Antibody mutations against the heme-binding domain of human cytochrome b5 domain-containing protein 1

Target sequence: RRYFTPAEVAQHNRPEDLWVSYLGRVYDLTSLAQEYKGNLLLKPIVEVAGQDISHWFDPKTRDIRKH

Starting antibody Fv, with its heavy (HC) and light (LC) chains each numbered sequentially: VH: EVQLVESGGGLVQPGGSLRLSCAASGFTISKSDMNWVRQAPGKGLEWVGEIPTFGSIETTHYAESVKGRFTISRDDSKNSLYLQMNSLKTEDTAVYYCAREGDALMKLLFGETPEAPWGQGTTVTVSS VL: DIVMTQTPLSLSVTPGQPASISCKSSQSLQLYEGVSGLNWVLQKPGQSPQRLIYEGSNRDSGVPDRFSGSGSGTDFTLKISRVEAEDVGVYYCMQTFDDPTFGQGTKLEIK

All structures and binding effects here come from computation, not measurement.

1. Q: If the starting design acquires HC aspartate 103 to valine, HC lysine 107 to leucine and LC tyrosine 32 to aspartate, which way does predicted binding move?

A: Probably nowhere, so the starting design stays. HC Val103 loses a hydrogen bond to target Tyr27, while LC Asp32 loses one to target His55 and sits near the like charge of target Asp52. Neither residue at HC 107 makes steady contact. The flat result may hide opposing effects.

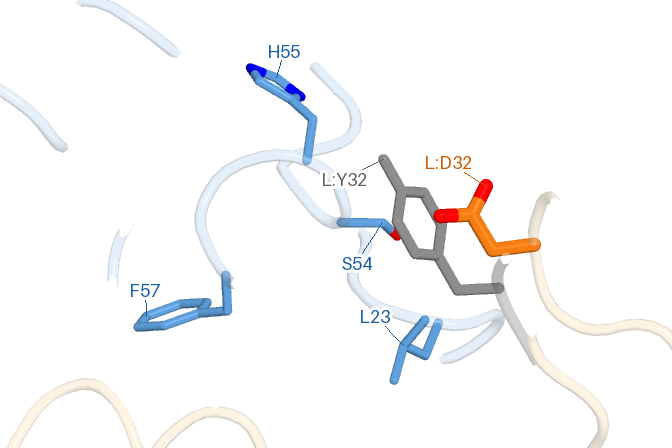
LC tyrosine 32 (gray) to aspartate (orange), with target Leu23, Ser54, His55 and Phe57 in blue. The close-ups each come from a single predicted structure, whose polar contacts are dashed; the discussion ignores those that don't recur across predictions.

2. Q: Is HC aspartate 33 to asparagine predicted to improve on the starting design?

A: Yes, and it becomes the best design so far. HC Asn33 gives up the salt bridge to target Arg25, and HC Glu50 forms one instead. That arginine may be better served with one fewer acid nearby.

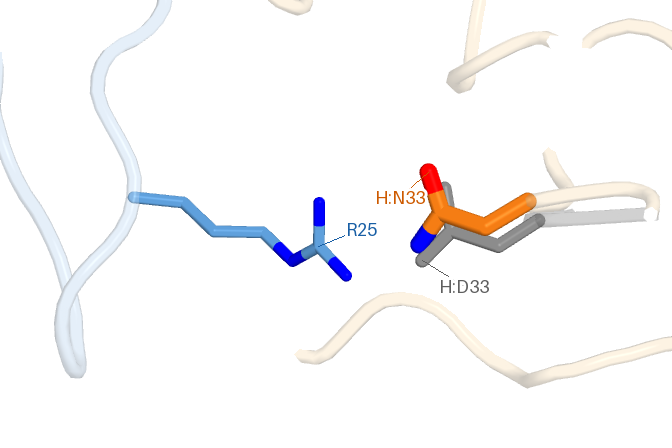
HC aspartate 33 to asparagine, beside target Arg25.

3. Q: With HC glutamate 58 to aspartate, does predicted binding suffer?

A: No, it holds steady, and the glutamate stays. The shorter acid still forms a salt bridge with target Arg1 and adds a hydrogen bond to the backbone of target Arg2.

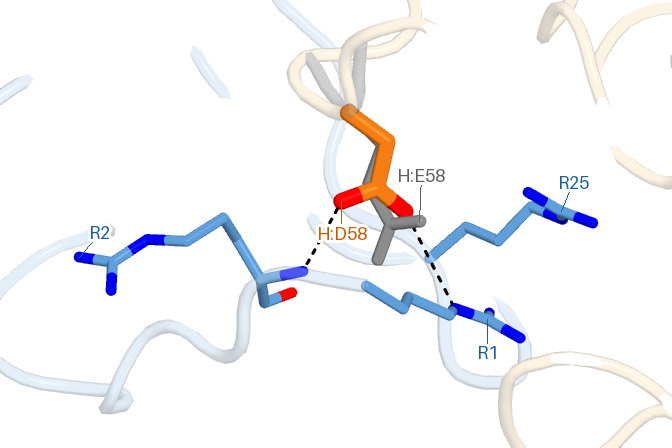
HC glutamate 58 to aspartate, with target Arg1, Arg2 and Arg25.

4. Q: Do HC glutamate 58 to tryptophan, HC leucine 108 to isoleucine and LC serine 57 to glutamine give a tighter or looser binder than the best design so far?

A: Looser, by prediction, so none is kept. HC Trp58 lies against target Arg2 and Arg25 but cannot form the Arg1 salt bridge. HC Ile108 trades target Tyr22, Trp56 and Ile64 for Phe57, and LC Gln57 loses a hydrogen bond to target Arg62. Any of these losses could matter.

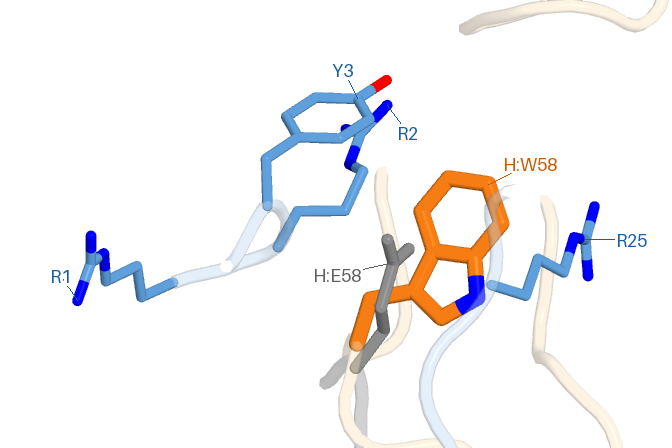
HC glutamate 58 to tryptophan, with target Arg1, Arg2, Tyr3 and Arg25.

5. Q: Are HC glycine 55 to leucine, glycine 102 to proline and leucine 108 to phenylalanine together harmful or helpful?

A: Helpful to predicted binding, and all three carry forward. HC Phe108 keeps target Trp56 and Ile64 and exchanges Tyr22 for Phe57, surroundings that plausibly suit a ring. HC Leu55 retains the backbone hydrogen bond to target Asp28, while HC Pro102 makes no steady contact but may stiffen its loop. Their contributions cannot be separated.

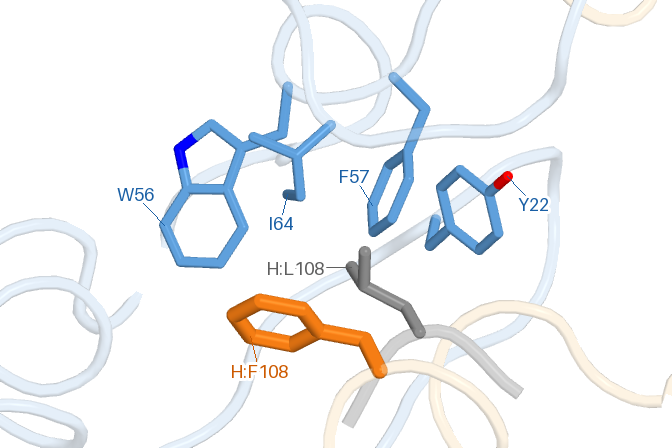
HC leucine 108 to phenylalanine, with target Tyr22, Trp56, Phe57 and Ile64.

6. Q: Is predicted binding enhanced by HC leucine 109 to isoleucine?

A: No, it is essentially unaltered, and the leucine remains. Both isomers offer target Leu32 a similar hydrophobic surface.

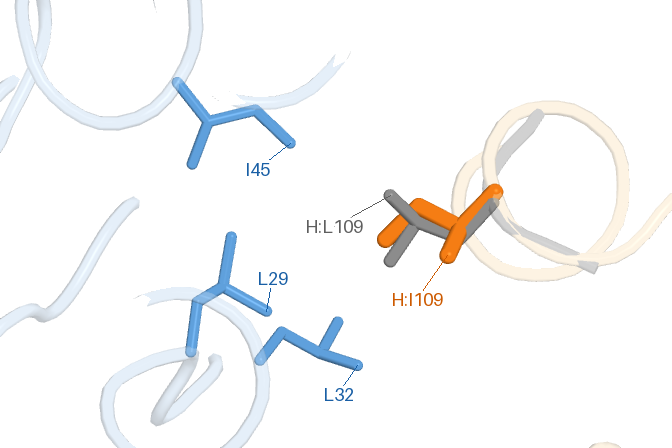
HC leucine 109 to isoleucine, near target Leu29, Leu32 and Ile45.

7. Q: If the best design so far acquires HC phenylalanine 108 to tryptophan, where does predicted binding go?

A: It most likely stays flat, so phenylalanine is retained. The larger ring keeps target Trp56, Phe57 and Ile64 and also reaches Ile45. The patch seems to accept extra bulk without rewarding it.

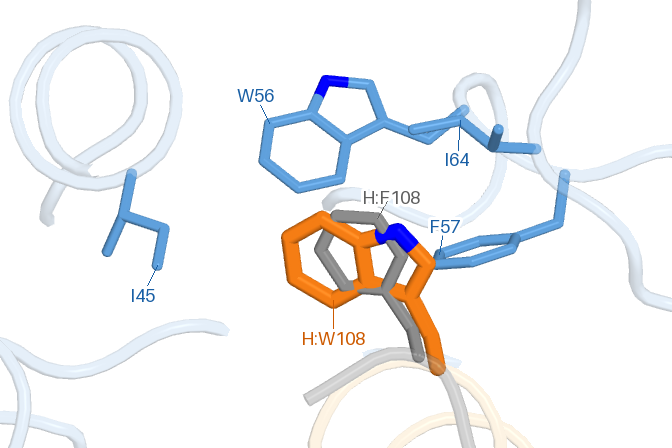
HC phenylalanine 108 to tryptophan, with target Ile45, Trp56, Phe57 and Ile64.

8. Q: Is a candidate with HC isoleucine 57 to asparagine, LC asparagine 58 to glutamate and LC threonine 96 to glutamate a predicted improvement?

A: No, it is a step backward and is dropped. HC Asn57 keeps the backbone hydrogen bond to target Val26 but sets a polar amide against target Phe4 and Trp19, probably a poor match. LC Glu58 loses a hydrogen bond to the backbone of target Pro59, and LC Glu96 finds no steady partner. The cost may be shared.

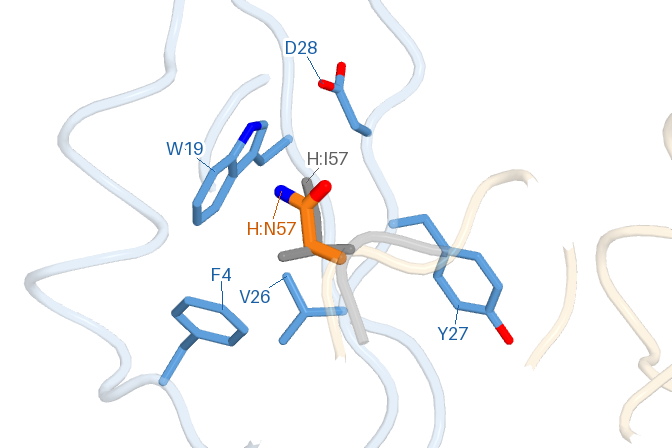
HC isoleucine 57 to asparagine, with target Phe4, Trp19 and Val26.

9. Q: With HC alanine 104 to isoleucine, LC glutamate 33 to methionine and LC aspartate 98 to isoleucine, does binding suffer?

A: No, it is expected to hold steady, and none is adopted. HC Ile104 extends beyond target Tyr22 to Phe57 and Arg62. LC Ile98 swaps a hydrogen bond to target Tyr3 for contact with Arg1, and LC Met33 has no lasting contact.

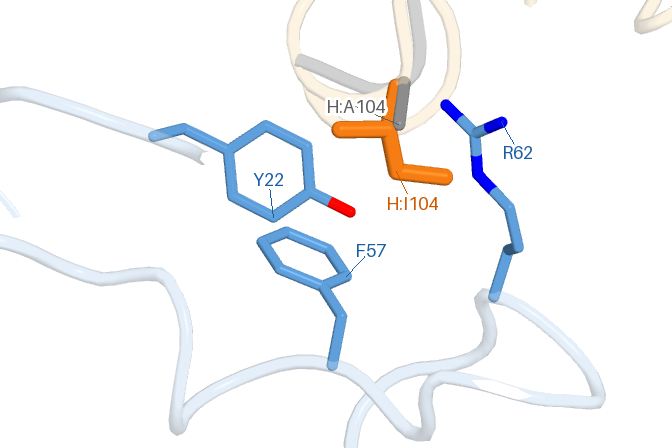
HC alanine 104 to isoleucine, with target Tyr22, Phe57 and Arg62.

10. Q: Does HC isoleucine 57 to valine make a tighter or looser binder?

A: Slightly tighter, by prediction, and it is kept. Valine touches the same target residues, Phe4, Trp19, Val26, Tyr27 and Asp28, and preserves the backbone pairing with Val26. HC Glu58 gains a hydrogen bond to that backbone too, so the smaller side chain may let the loop settle a little better.

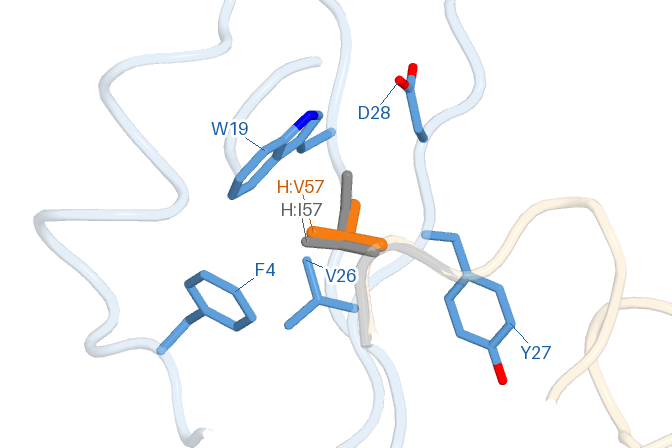
HC isoleucine 57 to valine, with target Phe4, Trp19 and Val26.

11. Q: Is HC glutamate 50 to tyrosine harmful or helpful to the complex?

A: Slightly harmful in the model, so the glutamate stays. Tyrosine hydrogen bonds to target Arg2 and Arg25, but the salt bridge to Arg25 is gone. Neutral contacts apparently do not quite replace the charge pair.

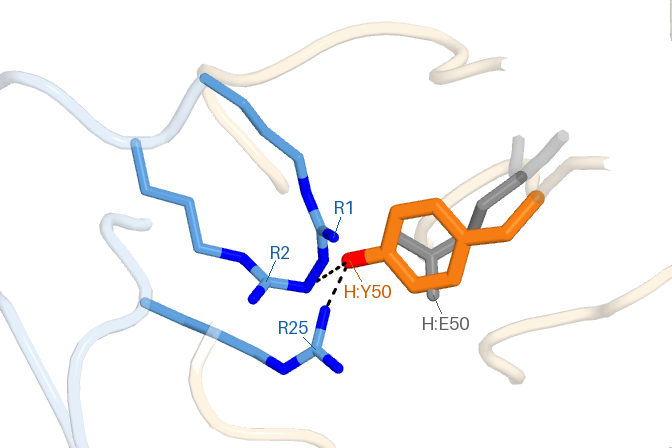
HC glutamate 50 to tyrosine, with target Arg1, Arg2 and Arg25.

12. Q: Is predicted binding enhanced by HC aspartate 103 to valine alone?

A: Yes, and this becomes the best design so far. Valine gives up the hydrogen bond to target Tyr27 and rests against target Tyr22, while HC Ala104 gains target Phe57. A nonpolar group may be easier to bury among these rings than a charge. In candidate 1, the accompanying mutations or the different background may have masked this benefit.

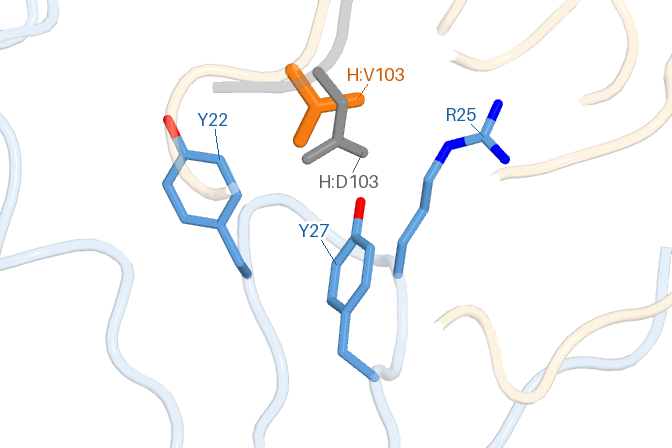
HC aspartate 103 to valine, with target Tyr22, Arg25 and Tyr27.

13. Q: If HC serine 56 to glutamate is added, which way does predicted binding move?

A: Probably nowhere, and the serine remains. Serine only grazes the target, whereas glutamate contacts target Tyr27 and forms a salt bridge with Arg25. HC Glu58 loses its hold on target Arg25 and Val26, which may cancel the gain.

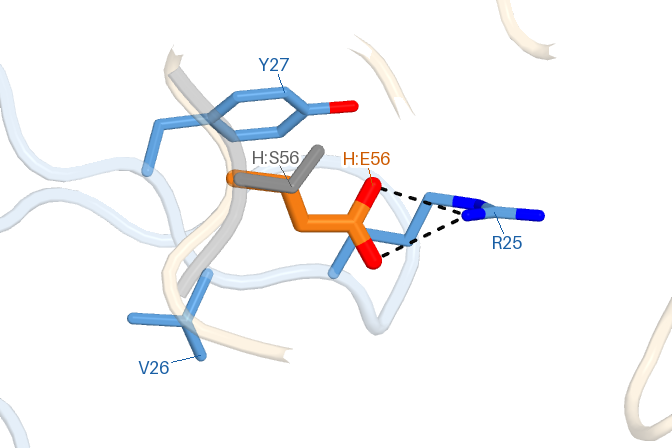
HC serine 56 to glutamate, with target Arg25, Val26 and Tyr27.

14. Q: Are HC leucine 55 to tryptophan, glutamate 58 to tyrosine and phenylalanine 110 to tryptophan predicted to improve on the best design so far?

A: No, they are a large step backward and are discarded. HC Tyr58 loses target Arg1 and the hydrogen bond to Val26. HC Trp55 adds target Leu29 and HC Trp110 stays on target Leu32, but HC Val103 and Ala104 both leave target Tyr22. The combined bulk may displace the loops.

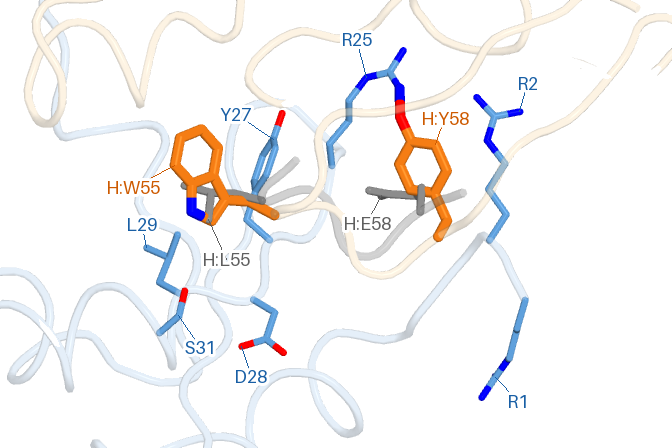
HC glutamate 58 to tyrosine and leucine 55 to tryptophan, with target Arg2, Arg25, Asp28 and Leu29.

15. Q: With only HC phenylalanine 110 to tryptophan, does predicted binding suffer?

A: Yes, so phenylalanine stays. Either ring meets target Leu32, leaving the result unexplained locally. Elsewhere HC Glu58 and His61 lose packing against target Arg1, which suggests a wider shift.

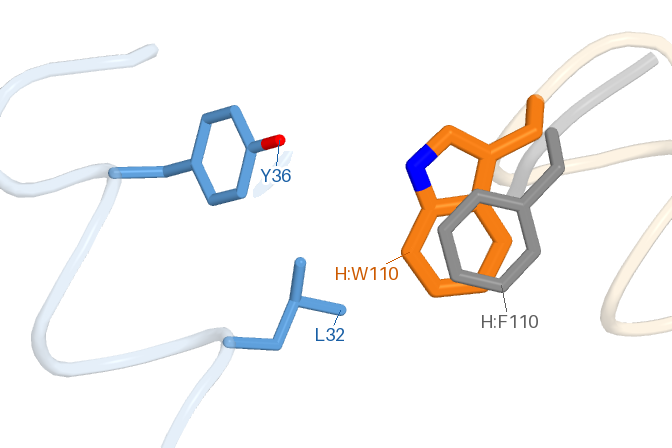
HC phenylalanine 110 to tryptophan, near target Leu32 and Tyr36.

16. Q: Do HC glutamate 50 to glutamine, HC alanine 104 to tyrosine and LC asparagine 58 to valine give a tighter or looser binder?

A: Looser, as computed, and the candidate is set aside. HC Gln50 loses the salt bridge to target Arg25. HC Tyr104 keeps target Arg62 but leaves Tyr22 and Phe57, and LC Val58 loses the hydrogen bond to target Pro59. Each is a plausible contributor.

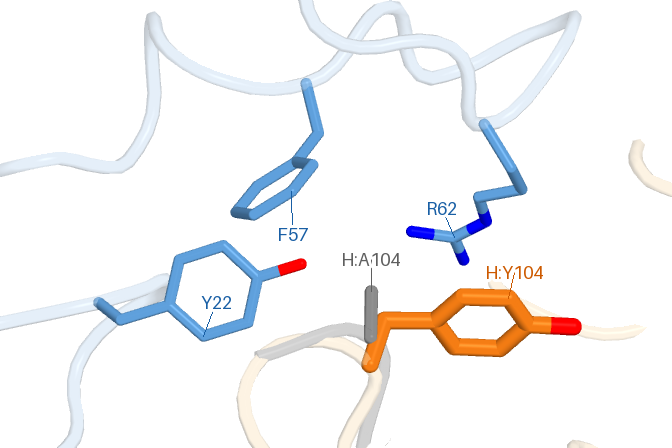
HC alanine 104 to tyrosine, with target Tyr22, Phe57 and Arg62.

17. Q: Is HC glutamate 58 to aspartate harmful or helpful in the present background?

A: Neither; it is again predicted to be roughly neutral and is not kept. Aspartate leaves target Arg1, Arg25 and Val26 for Arg2, where packing and a hydrogen bond to the backbone may compensate.

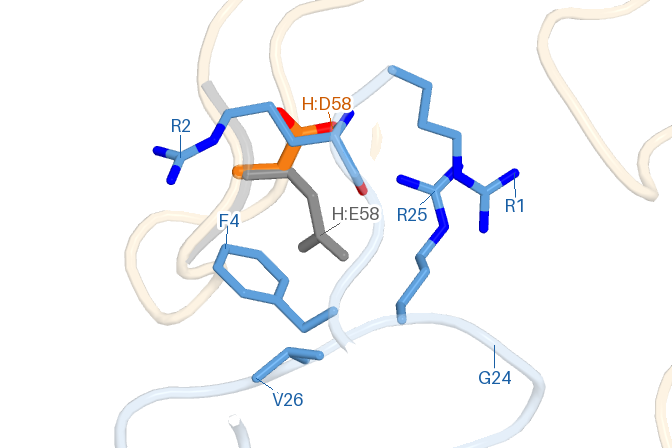
HC glutamate 58 to aspartate, with target Arg1, Arg2, Arg25 and Val26.

18. Q: Is predicted binding enhanced by HC glutamate 58 to glutamine?

A: No, it is essentially unaltered, and the glutamate remains. Glutamine hydrogen bonds to the backbones of target Arg2 and Val26 and still lies against Arg25, suggesting that charge is dispensable here.

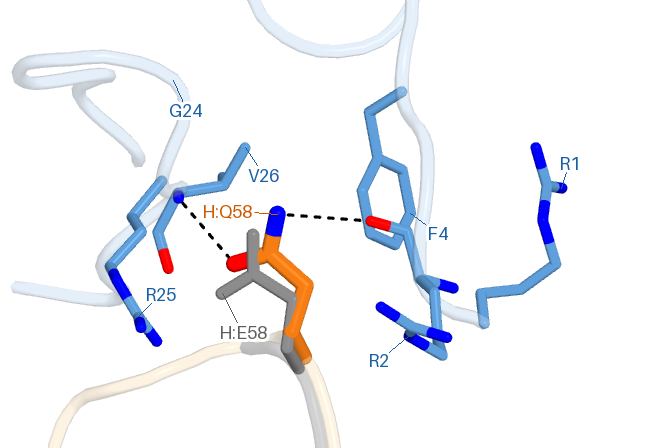
HC glutamate 58 to glutamine, with target Arg2, Phe4, Arg25 and Val26.

19. Q: If the best design so far acquires HC alanine 104 to leucine, HC phenylalanine 110 to tyrosine and LC glutamate 55 to phenylalanine, where does predicted binding go?

A: It probably stays flat, so none is adopted. HC Leu104 keeps target Tyr22, Phe57 and Arg62, while HC Tyr110 only brushes target Leu32. LC Phe55 trades a salt bridge with target Arg62 for nonpolar contact with Leu23 and Pro59.

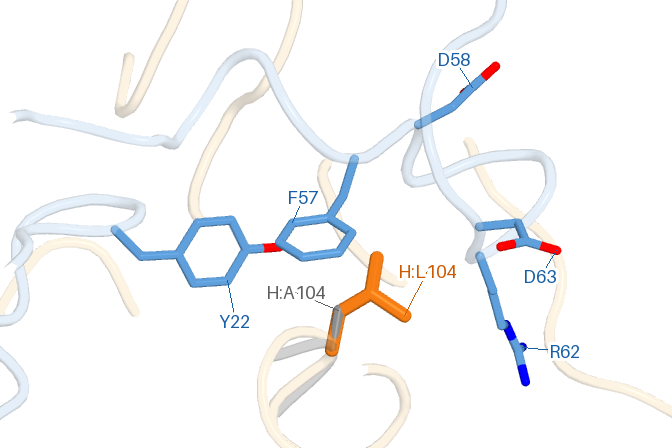
HC alanine 104 to leucine, with target Tyr22, Phe57 and Arg62.

The best design overall is candidate 12, predicted to be far better than the start. It carries HC Asn33, Leu55, Val57, Pro102, Val103 and Phe108, and its interface is modelled with confidence.

Final sequence: VH: EVQLVESGGGLVQPGGSLRLSCAASGFTISKSNMNWVRQAPGKGLEWVGEIPTFLSVETTHYAESVKGRFTISRDDSKNSLYLQMNSLKTEDTAVYYCAREPVALMKFLFGETPEAPWGQGTTVTVSS VL: DIVMTQTPLSLSVTPGQPASISCKSSQSLQLYEGVSGLNWVLQKPGQSPQRLIYEGSNRDSGVPDRFSGSGSGTDFTLKISRVEAEDVGVYYCMQTFDDPTFGQGTKLEIK

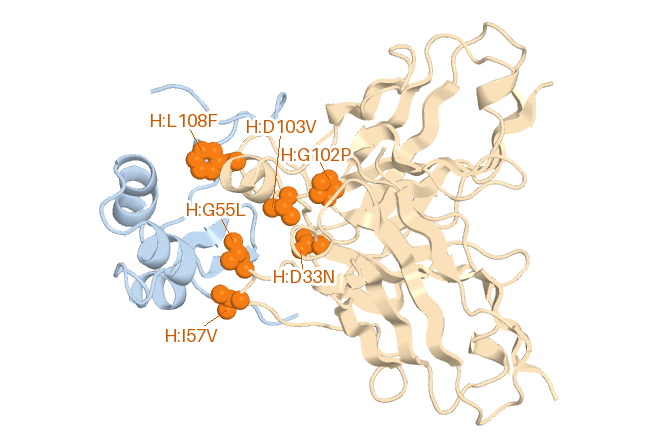
The final complex, with the target pale blue, the binder pale orange and side chains that differ from the start as orange spheres.

Q: What does this target want from a binder?

A: The predictions favor a largely hydrophobic third HC loop: nonpolar residues at HC 103 to 105 against target Tyr22, an aromatic at HC 108 against target Trp56, Phe57 and Ile64, and HC Leu109 and Phe110 on target Leu32. They also favor a compact hydrophobe at HC 57, with HC 55 and 57 pairing with the target backbone.

Around target Arg25, they prefer an acid at HC 50 but neutral asparagine at HC 33, while HC 58 accepts either acid or glutamine. LC Tyr32, Glu55 and Asn58 add contacts with target Leu23, Arg62 and Pro59 respectively, though none is tested alone.

The predictions discourage tryptophan at HC 110 and, mildly, tyrosine at HC 50. Aromatics at HC 58, asparagine at HC 57 and tyrosine at HC 104 also look unfavorable, but appear only alongside other mutations. Extra contacts alone do not reliably improve predicted binding.